Editing a nanobody against a DUF2203 domain protein

The surface covered by this nanobody spanned a helical face, the strands beside it and nearby loops of a DUF2203 domain-containing protein from Myxococcia. It mixed aromatic and aliphatic side chains with charges of both signs. The structures and binding effects described here came from prediction, so they are informed guesses rather than measurements.

Target sequence: MTRRQYTVAEVENLIPTLEGIFTQILQLRVGLRGIERKLERAGVTIEVDEESEDEMQVASRSSQGPEAPDVRHARAVFRGFYEALSDGLEQIRTLGGEVKDLDMGLVDFPGRRGADDILLCWRLGEKRIEFWHPVDGGFANRRPLDEGISRTPSQMD

Starting nanobody: EVQLVESGGGLVQPGGSLRLSCAASGRTSSINYMGWFRQAPGQEREFVALIYWRGGDTDYSDSAKGRFTISRDNAKNTVYLQMNSLKPEDTGVYFCAARDIILGDYYYWGQGTQVTVSS

In silico complex, binder last:
Amino acid sequence: MTRRQYTVAEVENLIPTLEGIFTQILQLRVGLRGIERKLERAGVTIEVDEESEDEMQVASRSSQGPEAPDVRHARAVFRGFYEALSDGLEQIRTLGGEVKDLDMGLVDFPGRRGADDILLCWRLGEKRIEFWHPVDGGFANRRPLDEGISRTPSQMD
Amino acid sequence: EVQLVESGGGLVQPGGSLRLSCAASGRTSSINYMGWFRQAPGQEREFVALIYWRGGDTDYSDSAKGRFTISRDNAKNTVYLQMNSLKPEDTGVYFCAARDIILGDYYYWGQGTQVTVSS
Repeated sequence: MTRRQYTVAEVENLIPTLEGIFTQILQLRVGLRGIERKLERAGVTIEVDEESEDEMQVASRSSQGPEAPDVRHARAVFRGFYEALSDGLEQIRTLGGEVKDLDMGLVDFPGRRGADDILLCWRLGEKRIEFWHPVDGGFANRRPLDEGISRTPSQMD
Repeated sequence: EVQLVESGGGLVQPGGSLRLSCAASGRTSSINYMGWFRQAPGQEREFVALIYWRGGDTDYSDSAKGRFTISRDNAKNTVYLQMNSLKPEDTGVYFCAARDIILGDYYYWGQGTQVTVSS
């Protein structure tokens, strides 16, 4: 019955916070990709395996020795970046947003258009909420706001 | 680690229906999309349908629209593909895939299930 819904104004009030979180997310992703590339050049492949007891499992195609200290260190660094990114995603989710794409910086919030459930769209860099899309569409189906979109908090709650 | 196991493939006559299932197990906390891809012999793997894991948003290829429906059961960590009005052109191996939002690719893949549409 009660589904969390957002108006345009509510999401717009969150934009500065979203920008801060997303800027940090993008920096962490650069760090993650950097350590991943270093390990690939050294012949080490990282698999995401959350069943590993201590850290994400690192699969090496050419490792013939015991766990080298530099590999163990790199695995810990990778895990730290991955966990920090995951925490950032959860921060956005706690605000009510769902990140749809990290590279494009896309975040959706549930909203209403008349009686219909829709998604209010925000892309990193946009200073206002100016678009929505149907729940069965994506960014490519973005539509400008219209008179049916709830723009300000309703007196109904 | 996330493991994906497909089922429901088989041989069917043109115009028939099949329902594919994909059960996900393991740590799914960073999965944002699950979907289906297919591959005919000698062809590249092609997108069929996807569903957003948490919110239920869907998208379909042009060839799937109107005939196929993707759905999910969150309690079972399972995604379904209902395929109706099957044609010989739908023949191929159907792969379930899951996209990890942090890694940015369809990173996890099932082994595939064969669908054959032939009279």

Residues are numbered sequentially along each chain, not by an antibody scheme. Each step edited the nanobody and was compared with the parent sequence, the best design up to that point.

The first step was D57T in CDR2, where the aspartate formed a salt bridge with target K100 while lying near the like-charged target D108. The edit was computed to be unfavorable and was dropped. The complex could not be modelled with confidence, perhaps because neutral threonine cannot replace the charge pairing.

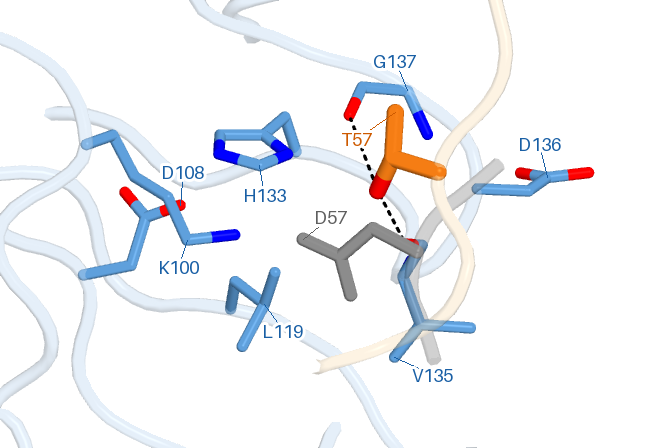
D57T near target K100 and D108, with the old side chain gray, the new one orange and target residues blue. The close-ups each come from a single predicted structure, whose polar contacts are dashed; some don't hold up in repeat predictions, and the text doesn't count them.

In CDR1, S30N replaced a serine that hydrogen-bonded to target Y82. The calculation strongly favored it, and it entered the parent sequence. Asparagine kept that bond and added one to target S86, while binder G55 gained a backbone hydrogen bond to target E98. The longer amide probably suited this spot because it could bridge neighboring turns of the helix.

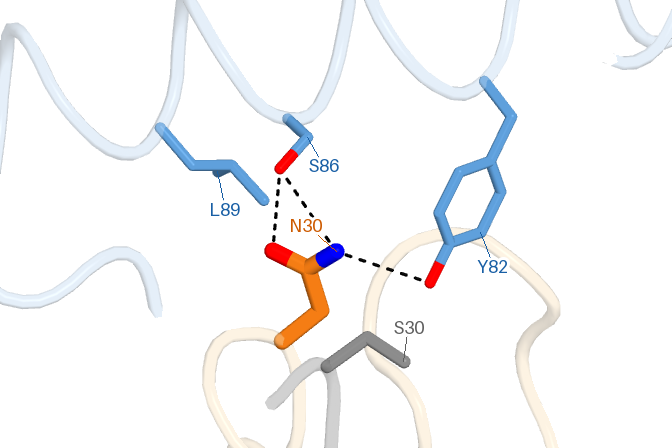
S30N beside target Y82, S86 and L89.

D57E lengthened the aspartate that paired with target K100 and, in this parent, packed against target L119 and V135. It ranked worse and was set aside. The nanobody shifted, leaving the glutamate grazing target D136 and G137. New contacts formed elsewhere, but the backbone bond between binder T58 and target V135 was lost. Negative charge alone was apparently not enough, and side-chain length mattered too.

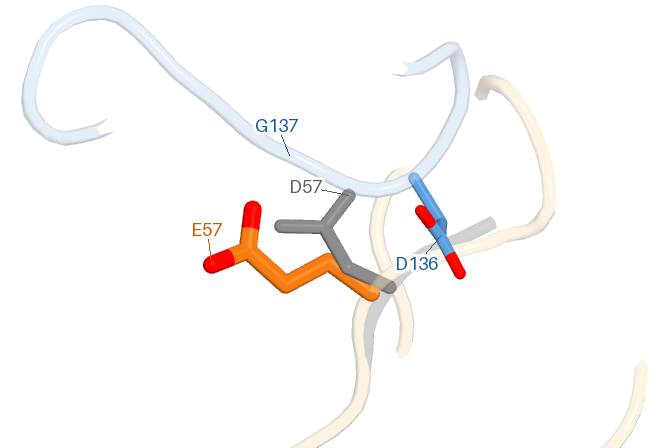
D57E near target D136 and G137, with the old binder laid onto the new pose.

The next edit, L103D in CDR3, changed a leucine resting against target F78 and Y82. It was strongly disfavored, so leucine stayed. No reliable binding mode emerged. Pressing a carboxylate against aromatic rings would strip away its water with little in return, a likely source of the penalty.

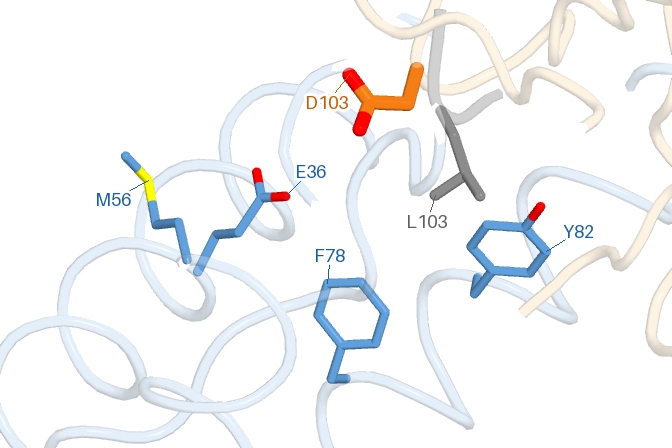
L103D beside target F78 and Y82.

G55L added a side chain in CDR2, where glycine had offered only its backbone bond to target E98. This was computed to be favorable and was carried forward. Leucine packed against target R3, E98, D108, P110 and L119, and its backbone now bonded to R3. Binder R54 also gained a salt bridge to target E98. The leucine seemed to fill unused space, lined partly by the nonpolar stems of charged residues.

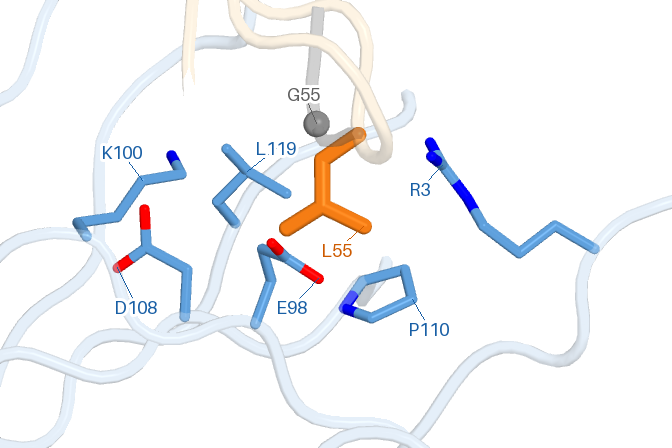
G55L among target R3, E98, D108, P110 and L119.

With N32E, the step altered a CDR1 asparagine that hydrogen-bonded to the backbone of target K100. The variant ranked worse and was discarded. Glutamate made only glancing contact with that lysine, and binder I101 lost its packing against target L102. Unlike an amide, a carboxylate cannot donate a hydrogen bond, which may explain the result.

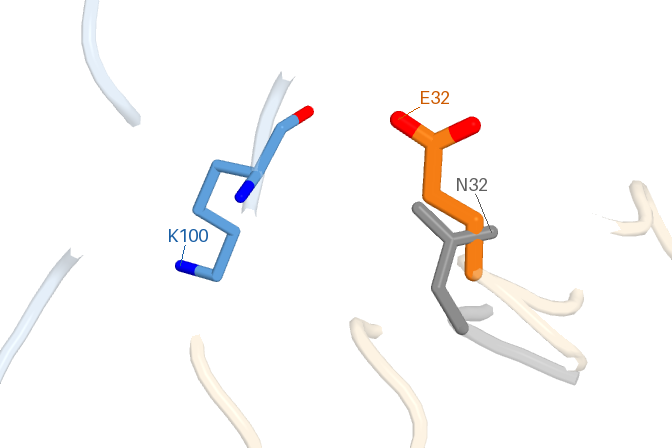
N32E beside target K100.

S29T, G56M and L103F were made together. Binder S29 had a backbone bond to target R93, G56 brushed target R3 and V135, and L103 lay against target F78 and Y82. The calculation was essentially indifferent, and the parent sequence stood. Threonine only grazed R93, methionine barely reached target M1, and phenylalanine kept the leucine's partners. Position 103 thus seemed to tolerate another hydrophobic residue, although opposing effects could have cancelled.

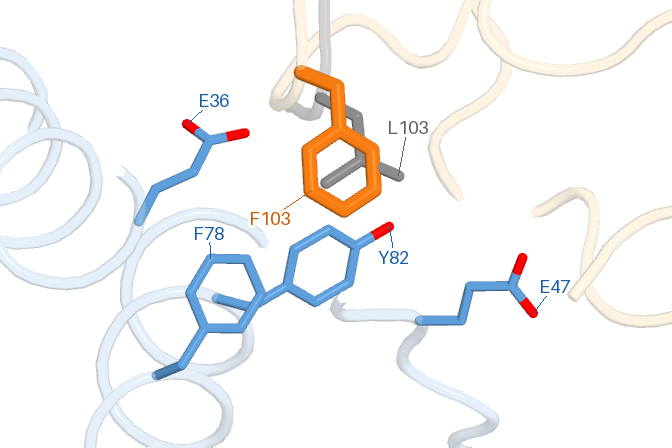
L103F beside target F78 and Y82.

D57R reversed the charge of the aspartate paired with target K100 and packed against target L119 and V135. It was computed to be highly unfavorable and was not kept. In a shifted pose, arginine bonded to the backbone of target D136, while binder L55 lost its packing against target D108 and P110. A long cation facing a lysine plausibly disturbed the whole loop's fit.

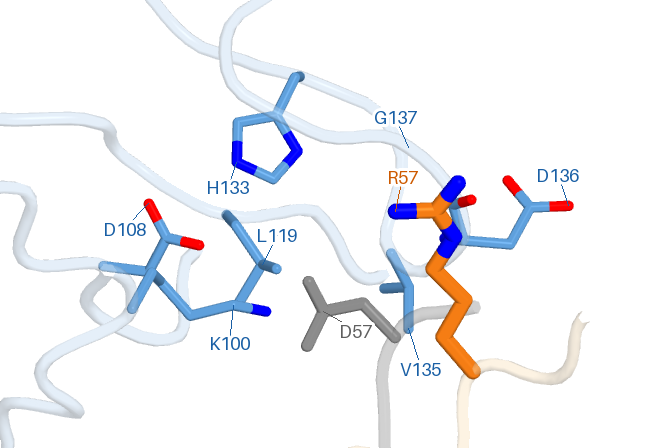
D57R near target K100, D108 and D136.

Farther along CDR2, D59Q replaced an aspartate lying against target G138. The ranking hardly moved, so aspartate remained. Glutamine touched the glycine only lightly, suggesting that the charge here contributed little.

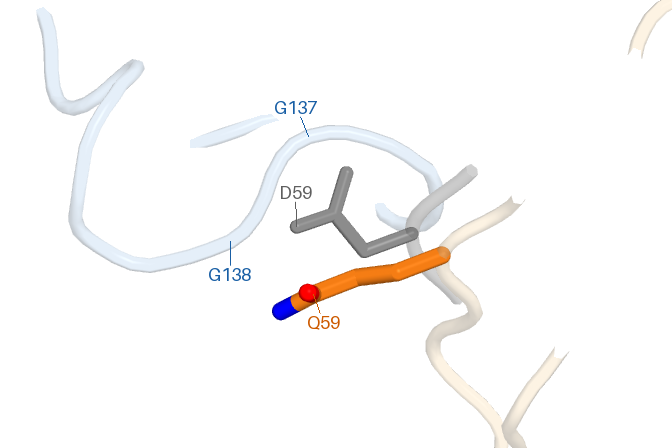
D59Q beside target G137 and G138.

Another step combined R54D, I101T and Y107L. Binder R54 formed a salt bridge with target E98 but crowded the positive target R93. In CDR3, I101 packed against target V99, K100 and L102, while Y107 had no lasting contact. The set was favored by the calculation and became the parent sequence.

The new aspartate paired with target R93 and made a backbone bond to target E98, despite their shared charge. Threonine packed against target L89 and V99, and the leucine still had no steady partner. Binder L55 gained packing against target F109 and moved its backbone bond from R3 to E98, while binder R27 lost a salt bridge to target E83. Turning repulsion at R93 into attraction is a plausible explanation, but no edit was tested alone.

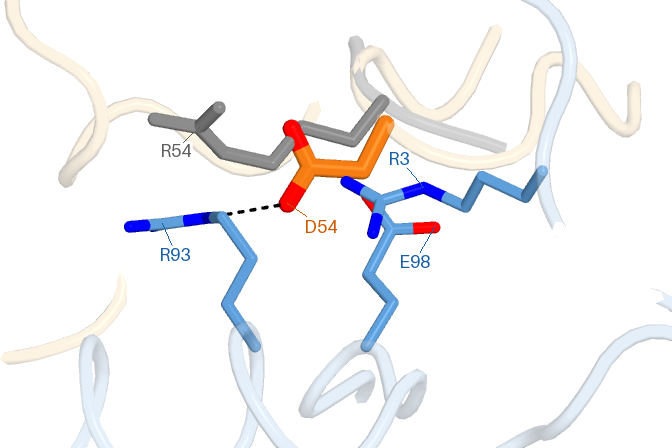
R54D among target R3, R93 and E98.

L107P then changed that CDR3 leucine, which lacked any steady hold on the target. It ranked far worse and was rejected. The model found no convincing pose, and direct contacts did not explain why. Proline restricts the backbone and removes its amide hydrogen, so it may have distorted the base of the loop.

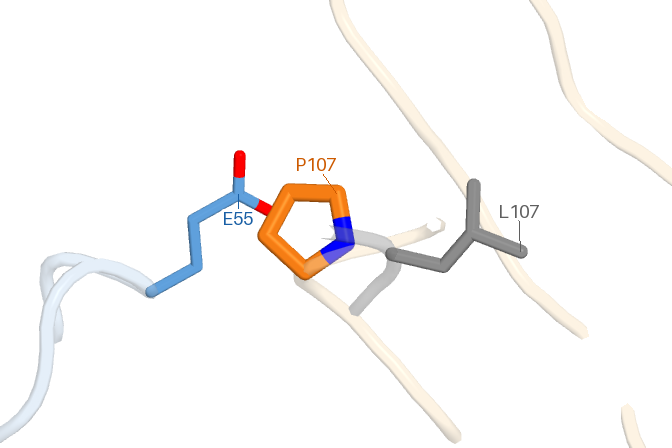
L107P near target E55, with the variant laid onto the earlier design's pose.

D100E extended a CDR3 aspartate that both hydrogen-bonded to and packed against target Y82. The calculation disfavored this heavily, and aspartate was retained. The nanobody could no longer be placed confidently. Since the charge was unchanged, the extra methylene presumably spoiled a close fit.

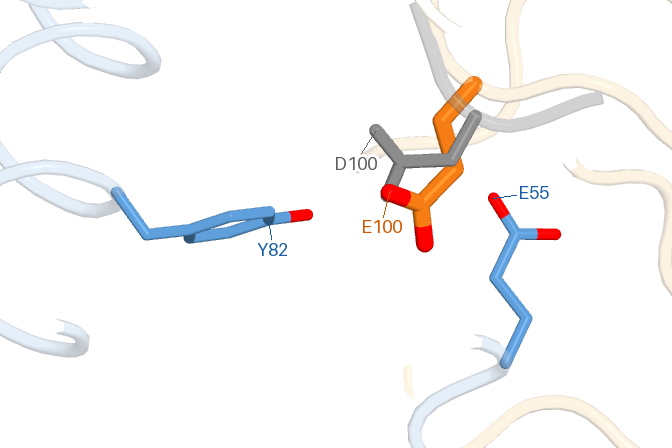
D100E near target Y82 and E55, with the variant laid onto the earlier design's pose.

N32V, L55R and D105K touched all three CDRs at once. Binder N32 bonded to the backbone of target K100, L55 sat in the patch around target P110 and L119, and D105 formed a salt bridge with target R33. Together they were computed to be very unfavorable, and none was kept. No dependable pose was found. Losing a hydrogen bond, putting charge into a packed site and facing arginine with lysine could each have contributed.

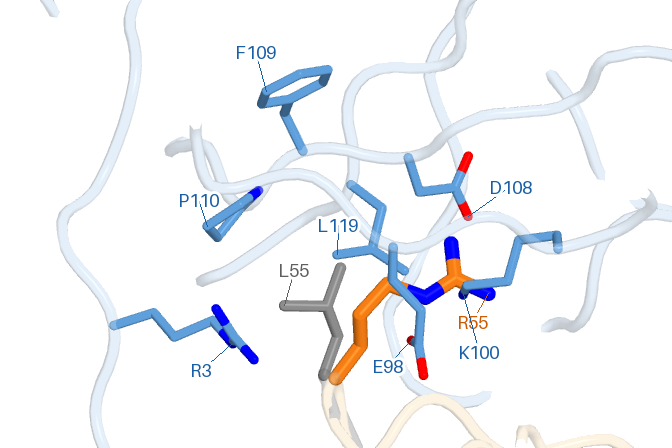
L55R among target E98, D108, P110 and L119, with the variant laid onto the earlier design's pose.

D57R was tried in the current parent sequence, where the aspartate still paired with target K100 and packed against target L119, H133 and V135. It ranked much worse and was dropped. This time the placement itself was uncertain, again consistent with a need for a short acidic side chain.

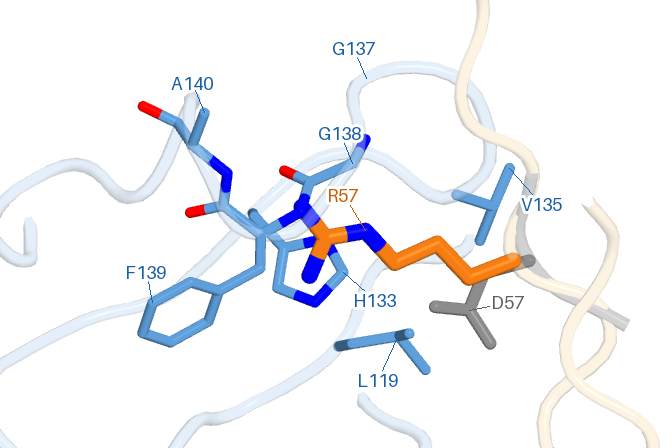
D57R near target L119, H133 and V135, with the variant laid onto the earlier design's pose.

T58H replaced a CDR2 threonine whose backbone bonded to the backbones of target V135 and G138. The edit was computed to be about neutral and was not adopted. Histidine kept the V135 bond, exchanged G138 for G137 and packed against target D136. A main-chain interaction probably left some freedom in the choice of side chain.

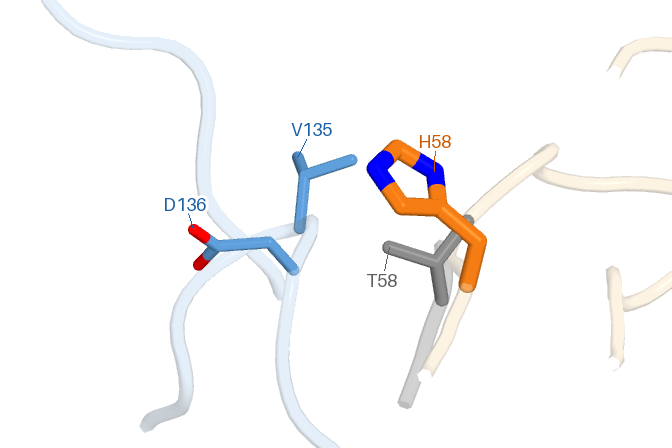
T58H beside target V135 and D136.

The best design carried S30N, R54D, G55L, I101T and Y107L. It ranked far better than the starting nanobody, with a confidently predicted interface.

Final nanobody: EVQLVESGGGLVQPGGSLRLSCAASGRTSNINYMGWFRQAPGQEREFVALIYWDLGDTDYSDSAKGRFTISRDNAKNTVYLQMNSLKPEDTGVYFCAARDTILGDYLYWGQGTQVTVSS

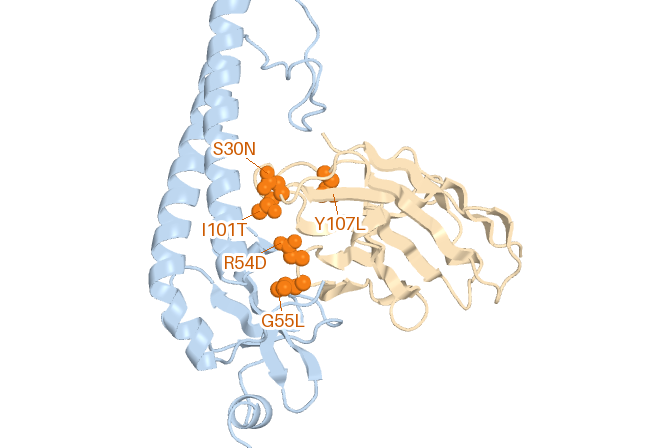
The final complex, with the target pale blue, the binder pale orange and side chains that differ from the start as orange spheres.

On the helical face, the predictions favored an amide at binder position 30 reaching target Y82 and S86, a short acid at 100 against Y82, and a hydrophobic residue at 103 against F78 and Y82. Binder I102, never varied, packed alongside. On the strands, they favored leucine at 55 near target P110 and L119, aspartate at 57 opposite K100, and asparagine at 32 bonding to that lysine's backbone. Aspartate at 54, facing target R93, and at 105, facing R33, fitted the local charges, although neither was tested alone.

Binder positions 58 and 59 appeared more forgiving. The predictions argued against lengthening the acids at 57 and 100, neutralizing or reversing the charge at 57, introducing acids at 32 or 103, and placing proline at 107.